Designing a minibinder against a bacterial acyl-CoA thioesterase

The target is an acyl-CoA thioesterase from Pseudomonadota, a member of an enzyme family that cleaves acyl-CoA into a free acid and coenzyme A. The sequence may represent just one domain of the protein.

Target sequence: MLDSEESNPLPQGELSLQFPASISDTNSYGDIFGGWLVKHMDTAAAVHAGRLAHGRIATVSISQVEFLSPVLVGTLLSFYTRTVETGKSSMKIAVEVWAQCPDGTEFRKITEGLLVLVAINDEGHIRPLPTVYQRLGR

The site spans a stretch of strands, a neighboring helix and the loops around them. Facing it is a 65-residue minibinder with two helices joined by a loop.

Starting binder: SSFQEDMEELIKKFETNHENFLEALEELDESGESSDEARDEILEANYEKFESLKEEWEEIMREYQ

Nothing here is measured in a lab: the structures are computed, and each effect is judged from the predicted interface. Each design makes one or two replacements in the running best, which at first is the starting binder.

1. With K54R, predicted binding comes out weaker than for the running best. The binder's K54, on the second helix, rests against target L76, and arginine does the same. Both offer a positive charge on a long stem that can lie along a leucine. The contacts do not explain the decline, and lysine stays.

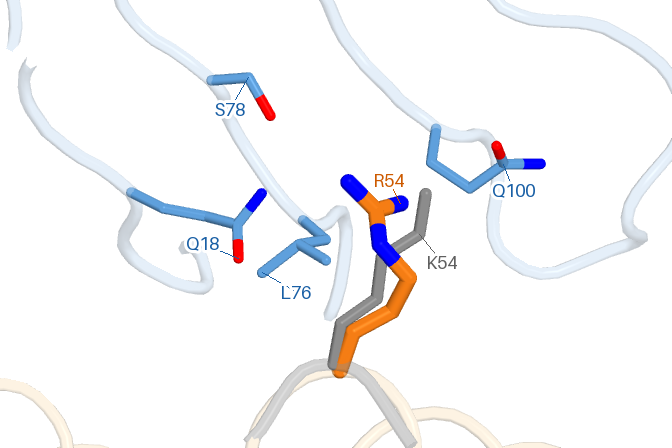
K54R beside target Q18, L76, S78 and Q100, with the old side chain in gray, the new one in orange and the target's residues in blue. These views use one predicted model apiece and draw its polar contacts as dashes; only those that persist from model to model count as bonds in the text.

2. For D36E+Y47F, computed binding to the target is lower. Both positions lie on the second helix at the fringe of the interface. Residue 36 only grazes target H54 as either acid, while the ring at 47 shifts its light contact from target E14 and L15 to L15 and S16. Binder R39 gains target G50, but binder Q4 and F50 lose target I23 and L15, respectively. The longer acid or the missing hydroxyl could be responsible, and neither replacement is kept.

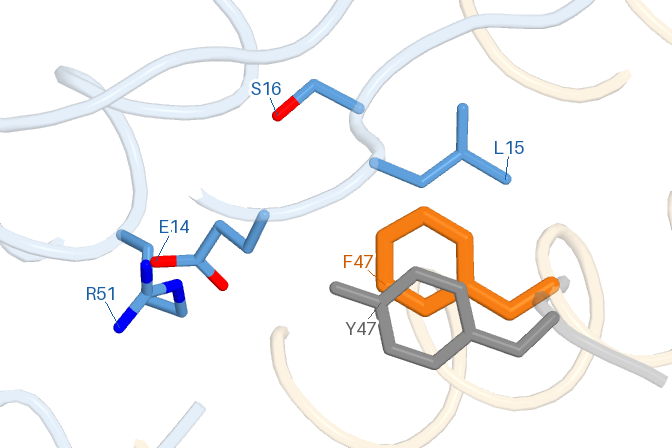
Y47F with target E14, L15, S16 and R51.

3. In the R39S+F50S variant, predicted recognition of the target is poorer than in the running best. On the second helix, F50 covers the target strand from L15 to Q18, whereas serine only just reaches Q18. Residue 39 loses its faint contact with target H54 and still skims R51. Binder D36 gains a hydrogen bond to target H54, and binder D40 a salt bridge to R51, yet these do not compensate. Losing the broad ring is the likelier cause, though the pair cannot be separated.

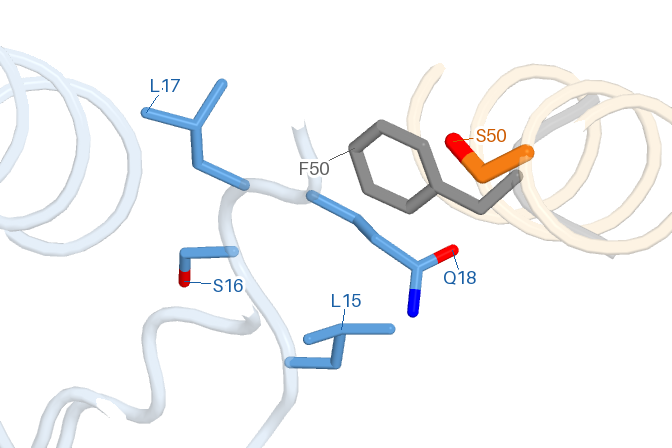
F50S against target L15, S16, L17 and Q18.

4. Modelled binding by the F21M variant resembles that of the running best. Phenylalanine and methionine at this first-helix position both sit against target V47, which suggests that a flexible hydrophobic chain can stand in for the ring. The polar links from binder D36 and D40 appear again, along with a hydrogen bond from binder R39 to the backbone of target G50. They bring no net benefit, and F21 remains.

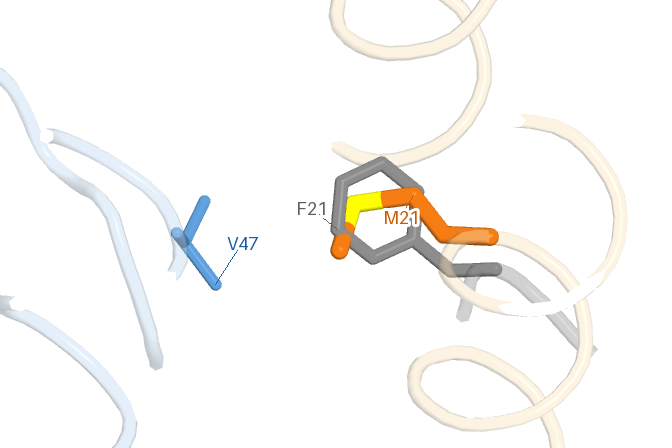
F21M next to target V47.

5. The expected effect of L43M on affinity is beneficial. This second-helix residue leans on target R51 before and after, and unbranched methionine may fit more easily along the arginine's stem. Binder D36 also forms a hydrogen bond to target H54, but it does so in the previous two designs without an overall gain, so that bond is an incomplete explanation. L43M is carried forward into the new running best.

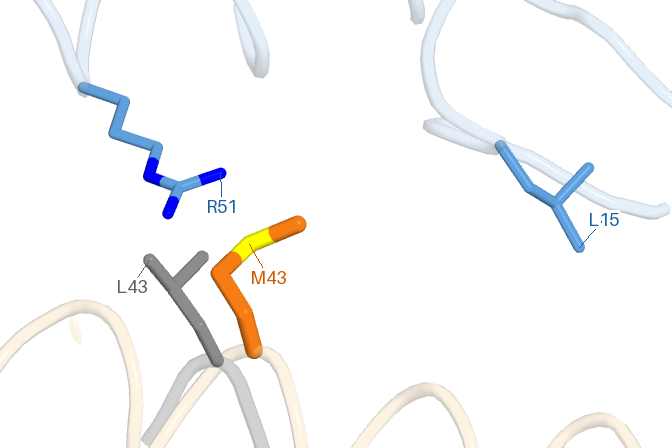
L43M near target L15 and R51.

6. With M7N, binding is predicted to be weaker than for the running best. Near the start of the first helix, methionine lies across target P20 and G74. Asparagine trades those contacts for a hydrogen bond to the backbone of target A21, while binder L10 picks up P20. A polar group pays to shed its water, and the new bond probably does not make up for the lost hydrophobic cover.

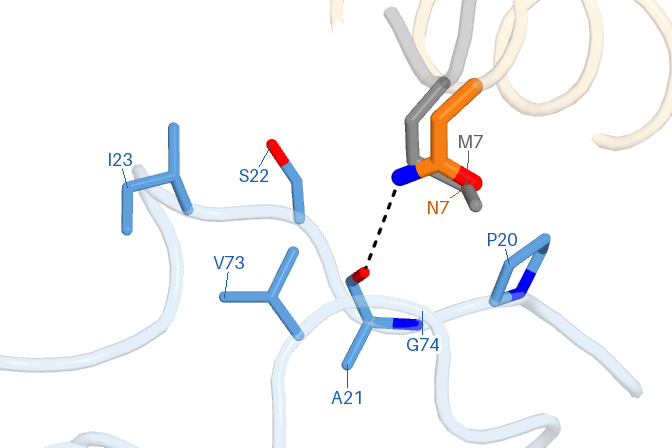
M7N among target P20, A21, S22, I23, V73 and G74.

7. For H18Y, modelled binding to the target is lower. Histidine in the middle of the first helix nestles against target L17 and T43. Tyrosine keeps both, reaches target F19 and H40, and hydrogen-bonds to H40 and T43. Binder L22 and L25 gain contacts too, while binder R39 leaves target H54 and meets G50. The bigger ring may nudge the binder out of position, but the richer contacts offer no clear reason for the loss. H18 stays.

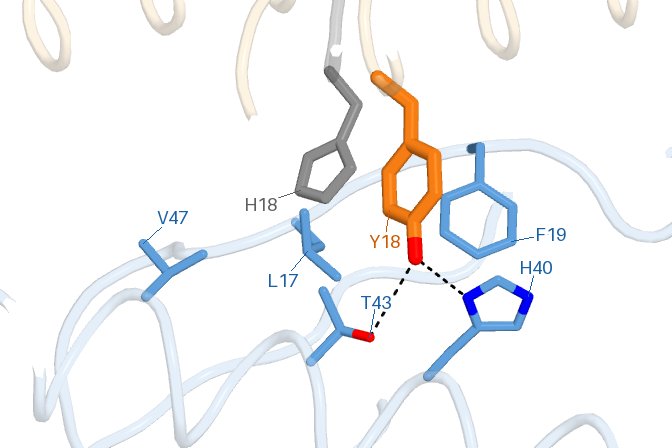
H18Y with target L17, F19, H40, T43 and V47.

8. In the R39H variant, computed recognition of the target is improved over the running best. By now, R39 on the second helix presses against target R51 and H54, and histidine retains both. It is compact and mostly uncharged, so it may ease repulsion from R51 while still offering a flat, polar surface. Binder D29 also comes to rest on target H54, and S34 in the binder's loop hydrogen-bonds to it. The running best now carries R39H+L43M.

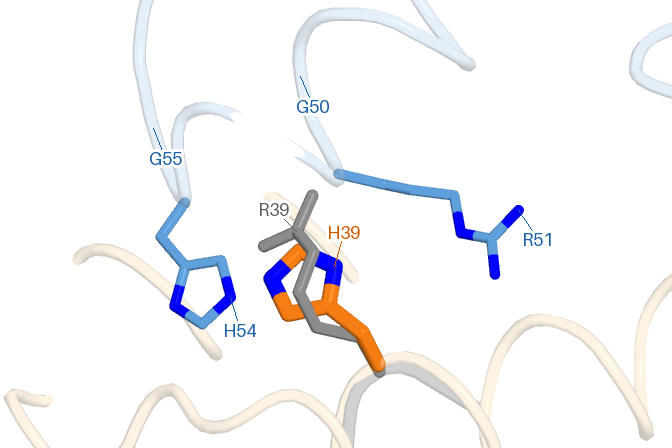
R39H beside target G50, R51, H54 and G55.

9. Predicted binding by the L22Y variant trails that of the running best. Leucine on the first helix only brushes target V47, and tyrosine makes no lasting contact with the target at all. Binder W57 gains target P20, while binder S34 loses its hydrogen bond to H54. The added bulk apparently finds nothing to fill, so leucine is retained.

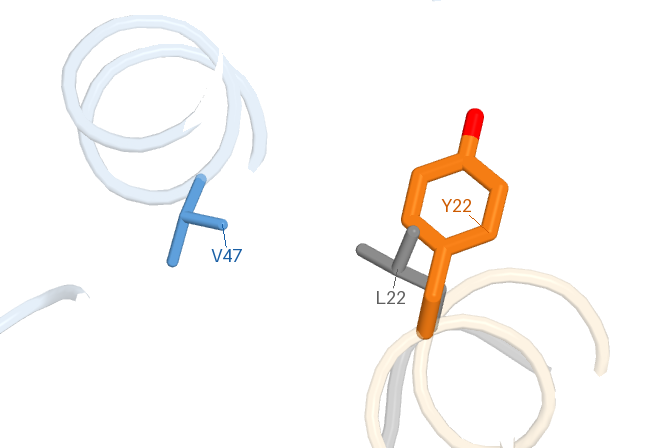
L22Y near target V47.

10. No effect on affinity is expected from M7I. Isoleucine keeps the contact with target G74 and gives up the one with P20. Set beside the asparagine result, this suggests that hydrophobic character at position 7 matters more than methionine's full reach. The running best is unchanged.

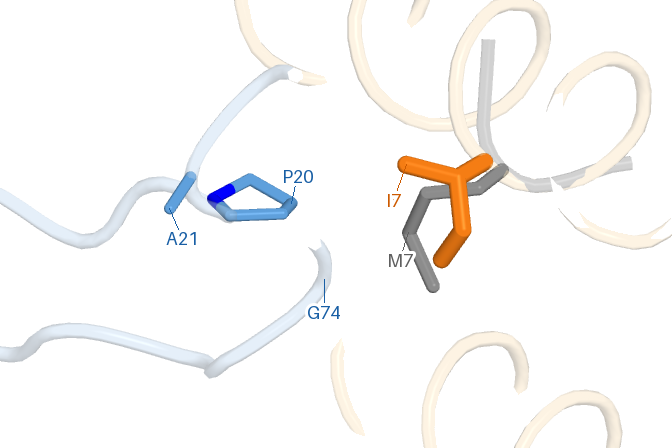
M7I with target P20, A21 and G74.

11. With D40A, computed binding comes out about equal to the running best. Alanine on the second helix removes the salt bridge to target R51 and has no stable target contact of its own. The hydrogen bond from binder S34 to target H54 disappears as well. Neither link seems essential, perhaps because water competes well for such polar groups. With nothing gained, D40 stays.

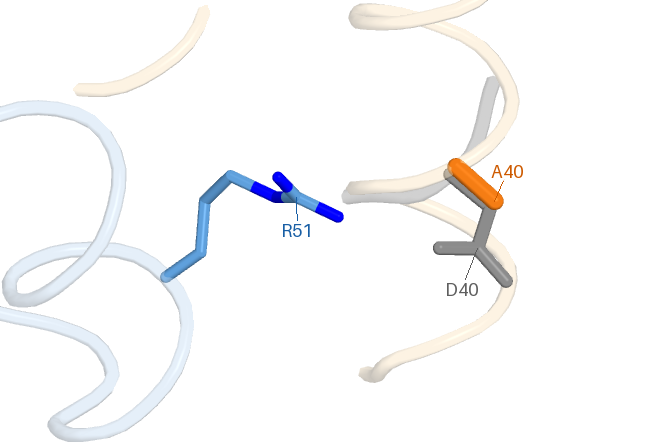
D40A opposite target R51.

12. For H39L, predicted binding to the target is far lower. Where histidine sits against target R51 and H54, leucine scarcely meets R51. Binder D29 loses a hydrogen bond to the backbone of target G55, and binder Q4 and I11 lose target I23 and F19, although binder W57 gains P20. Leucine is uncharged too, so removing arginine's charge cannot be the whole story at position 39. Histidine's flat shape or polarity probably matters.

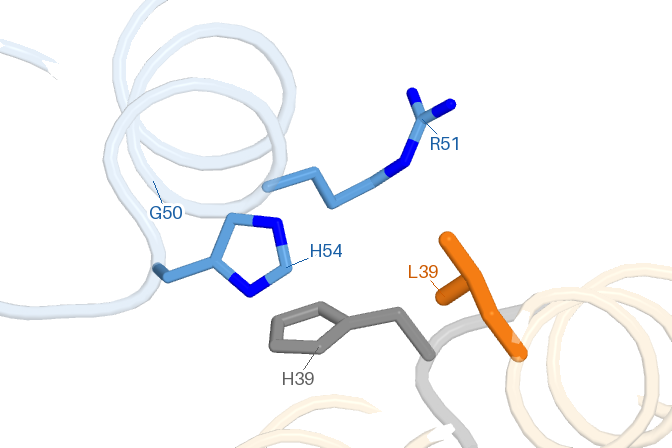
H39L beside target G50, R51 and H54.

13. In the F50H+W57E variant, predicted recognition of the target is far poorer than in the running best. Both replacements are on the second helix. Beforehand, F50 covers target L15 through Q18, while W57 lies against target L76, Q100 and C101 and hydrogen-bonds to the backbone of G74. The variant cannot be placed reliably on the target, so its contacts are unknown. Swapping large hydrophobic rings for polar and charged groups plausibly removes major anchors, though the share of each is unclear.

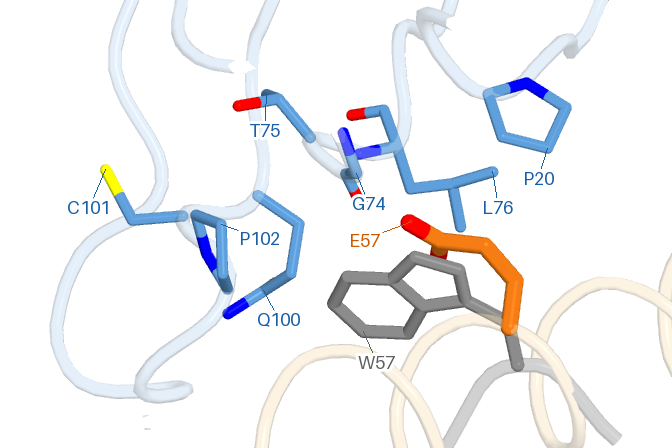
W57E, with the variant laid onto the earlier design's pose, among target P20, G74, L76, Q100, C101 and P102.

14. Modelled binding by the F21Q variant falls short of the running best. Glutamine makes only glancing contact with target S16 and V47, where phenylalanine sits firmly on V47. Binder M43 shifts from target R51 to V47, binder W57 gains P20, and binder S34 loses its bond to H54. Since methionine is tolerated here and is similar in size to glutamine, polarity is the likely problem.

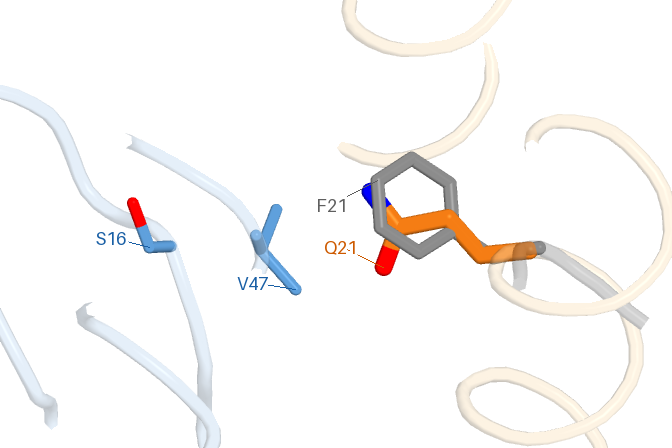
F21Q near target S16 and V47.

15. The expected effect of F14Y+S34Y on affinity is beneficial. On the first helix, Y14 keeps phenylalanine's contacts with target Q18, F19, P20 and L76. In the loop, Y34 exchanges serine's hydrogen bond to target H54 for a ring laid against H54 and G55. Binder D36 gains target R51, while binder Q4, I11 and H18 lose target I23, F19 and T43, respectively. The new loop packing is a plausible source of the gain, but neither replacement is tested alone. Both join the running best.

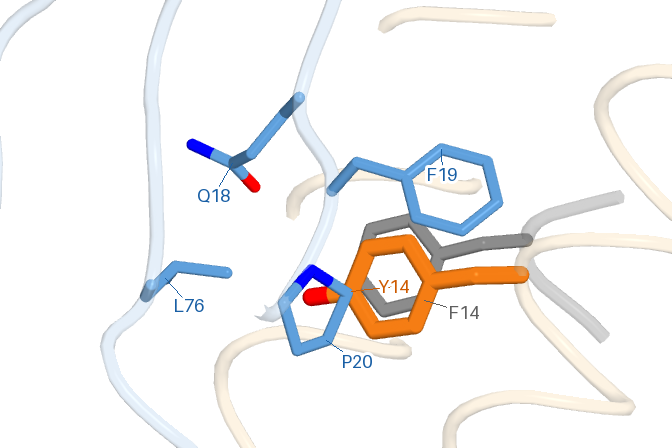
F14Y against target Q18, F19, P20 and L76.

16. With I11S, predicted binding is about equal to the running best. Isoleucine on the first helix rests on target P20 and S22, which serine only skims. Binder Y14 loses target L76 but hydrogen-bonds to Q18, and binder F3 and H18 gain target G74 and F19. These adjustments may offset the smaller side chain. I11 is kept.

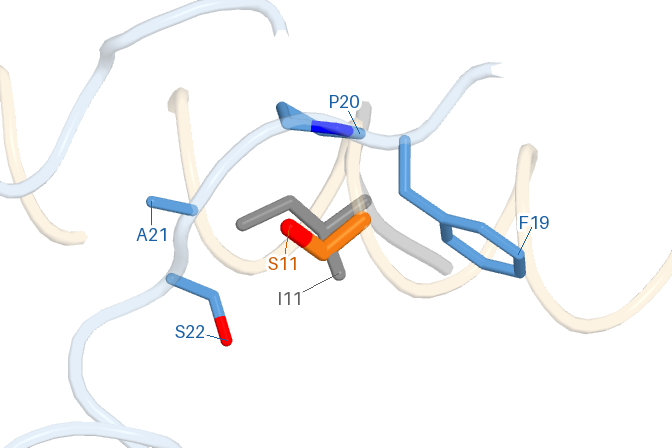
I11S beside target F19, P20, A21 and S22.

17. For D36E, computed binding to the target is lower. Aspartate on the second helix now tucks against target R51 and Y133 and hydrogen-bonds to H54 and Y133. Glutamate keeps only the bond to Y133. Binder Y34 loses target G55 and binder Y47 loses a hydrogen bond to the backbone of L15, despite gains by binder Q4, I11 and Y14. The charge is the same, so the extra carbon probably spoils the geometry. This fits the earlier D36E+Y47F result, and aspartate stays.

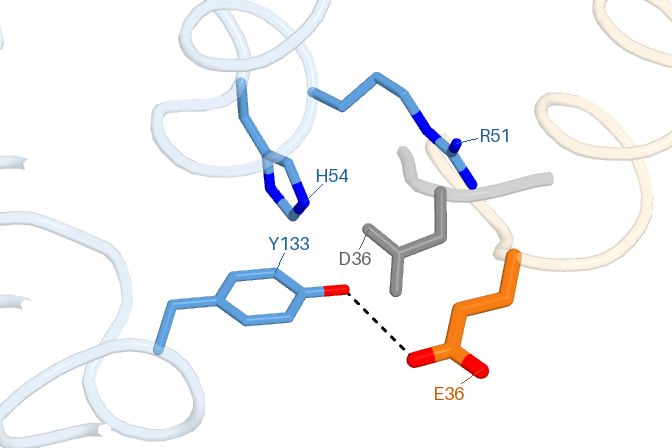
D36E with target R51, H54 and Y133.

The best overall is design 15, which carries F14Y+S34Y+R39H+L43M. Its interface is modelled with confidence, and its predicted binding is far stronger than that of the starting binder.

Final binder: SSFQEDMEELIKKYETNHENFLEALEELDESGEYSDEAHDEIMEANYEKFESLKEEWEEIMREYQ

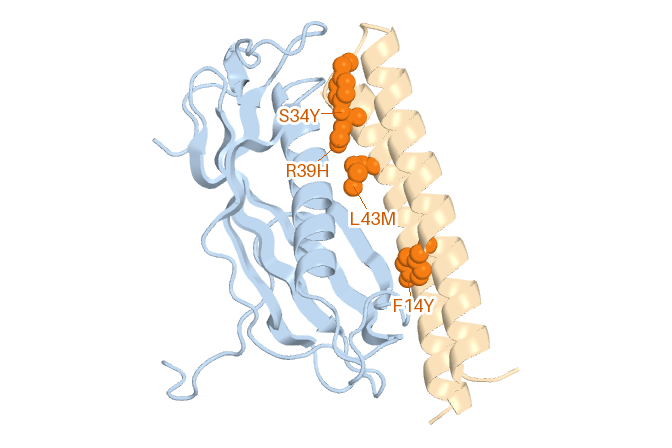
The whole final complex, with the target in pale blue, the binder in pale orange and the side chains that differ from the start as orange spheres.

The predictions favor broad aromatic cover on this target's strands: binder Y14 over target Q18 to P20, F50 over L15, L17 and Q18, and W57 by G74, L76 and P102. The evidence for those rings comes from contacts and paired replacements. Binder positions 7 and 21, facing target G74 and V47, prefer hydrophobic side chains. Methionine is favored over leucine at 43, where it ends up against target S16, and lysine over arginine at 54.

Around target R51 and H54, the predictions favor a precise fit, with a short acid at binder position 36, histidine at 39 and probably tyrosine at 34. Binder positions 11 and 40 tolerate smaller residues. The changes to avoid are polar amides at 7 or 21, tyrosine at 18 or 22, glutamate at 36, leucine at 39, and probably the loss of the large hydrophobic rings at 50 and 57.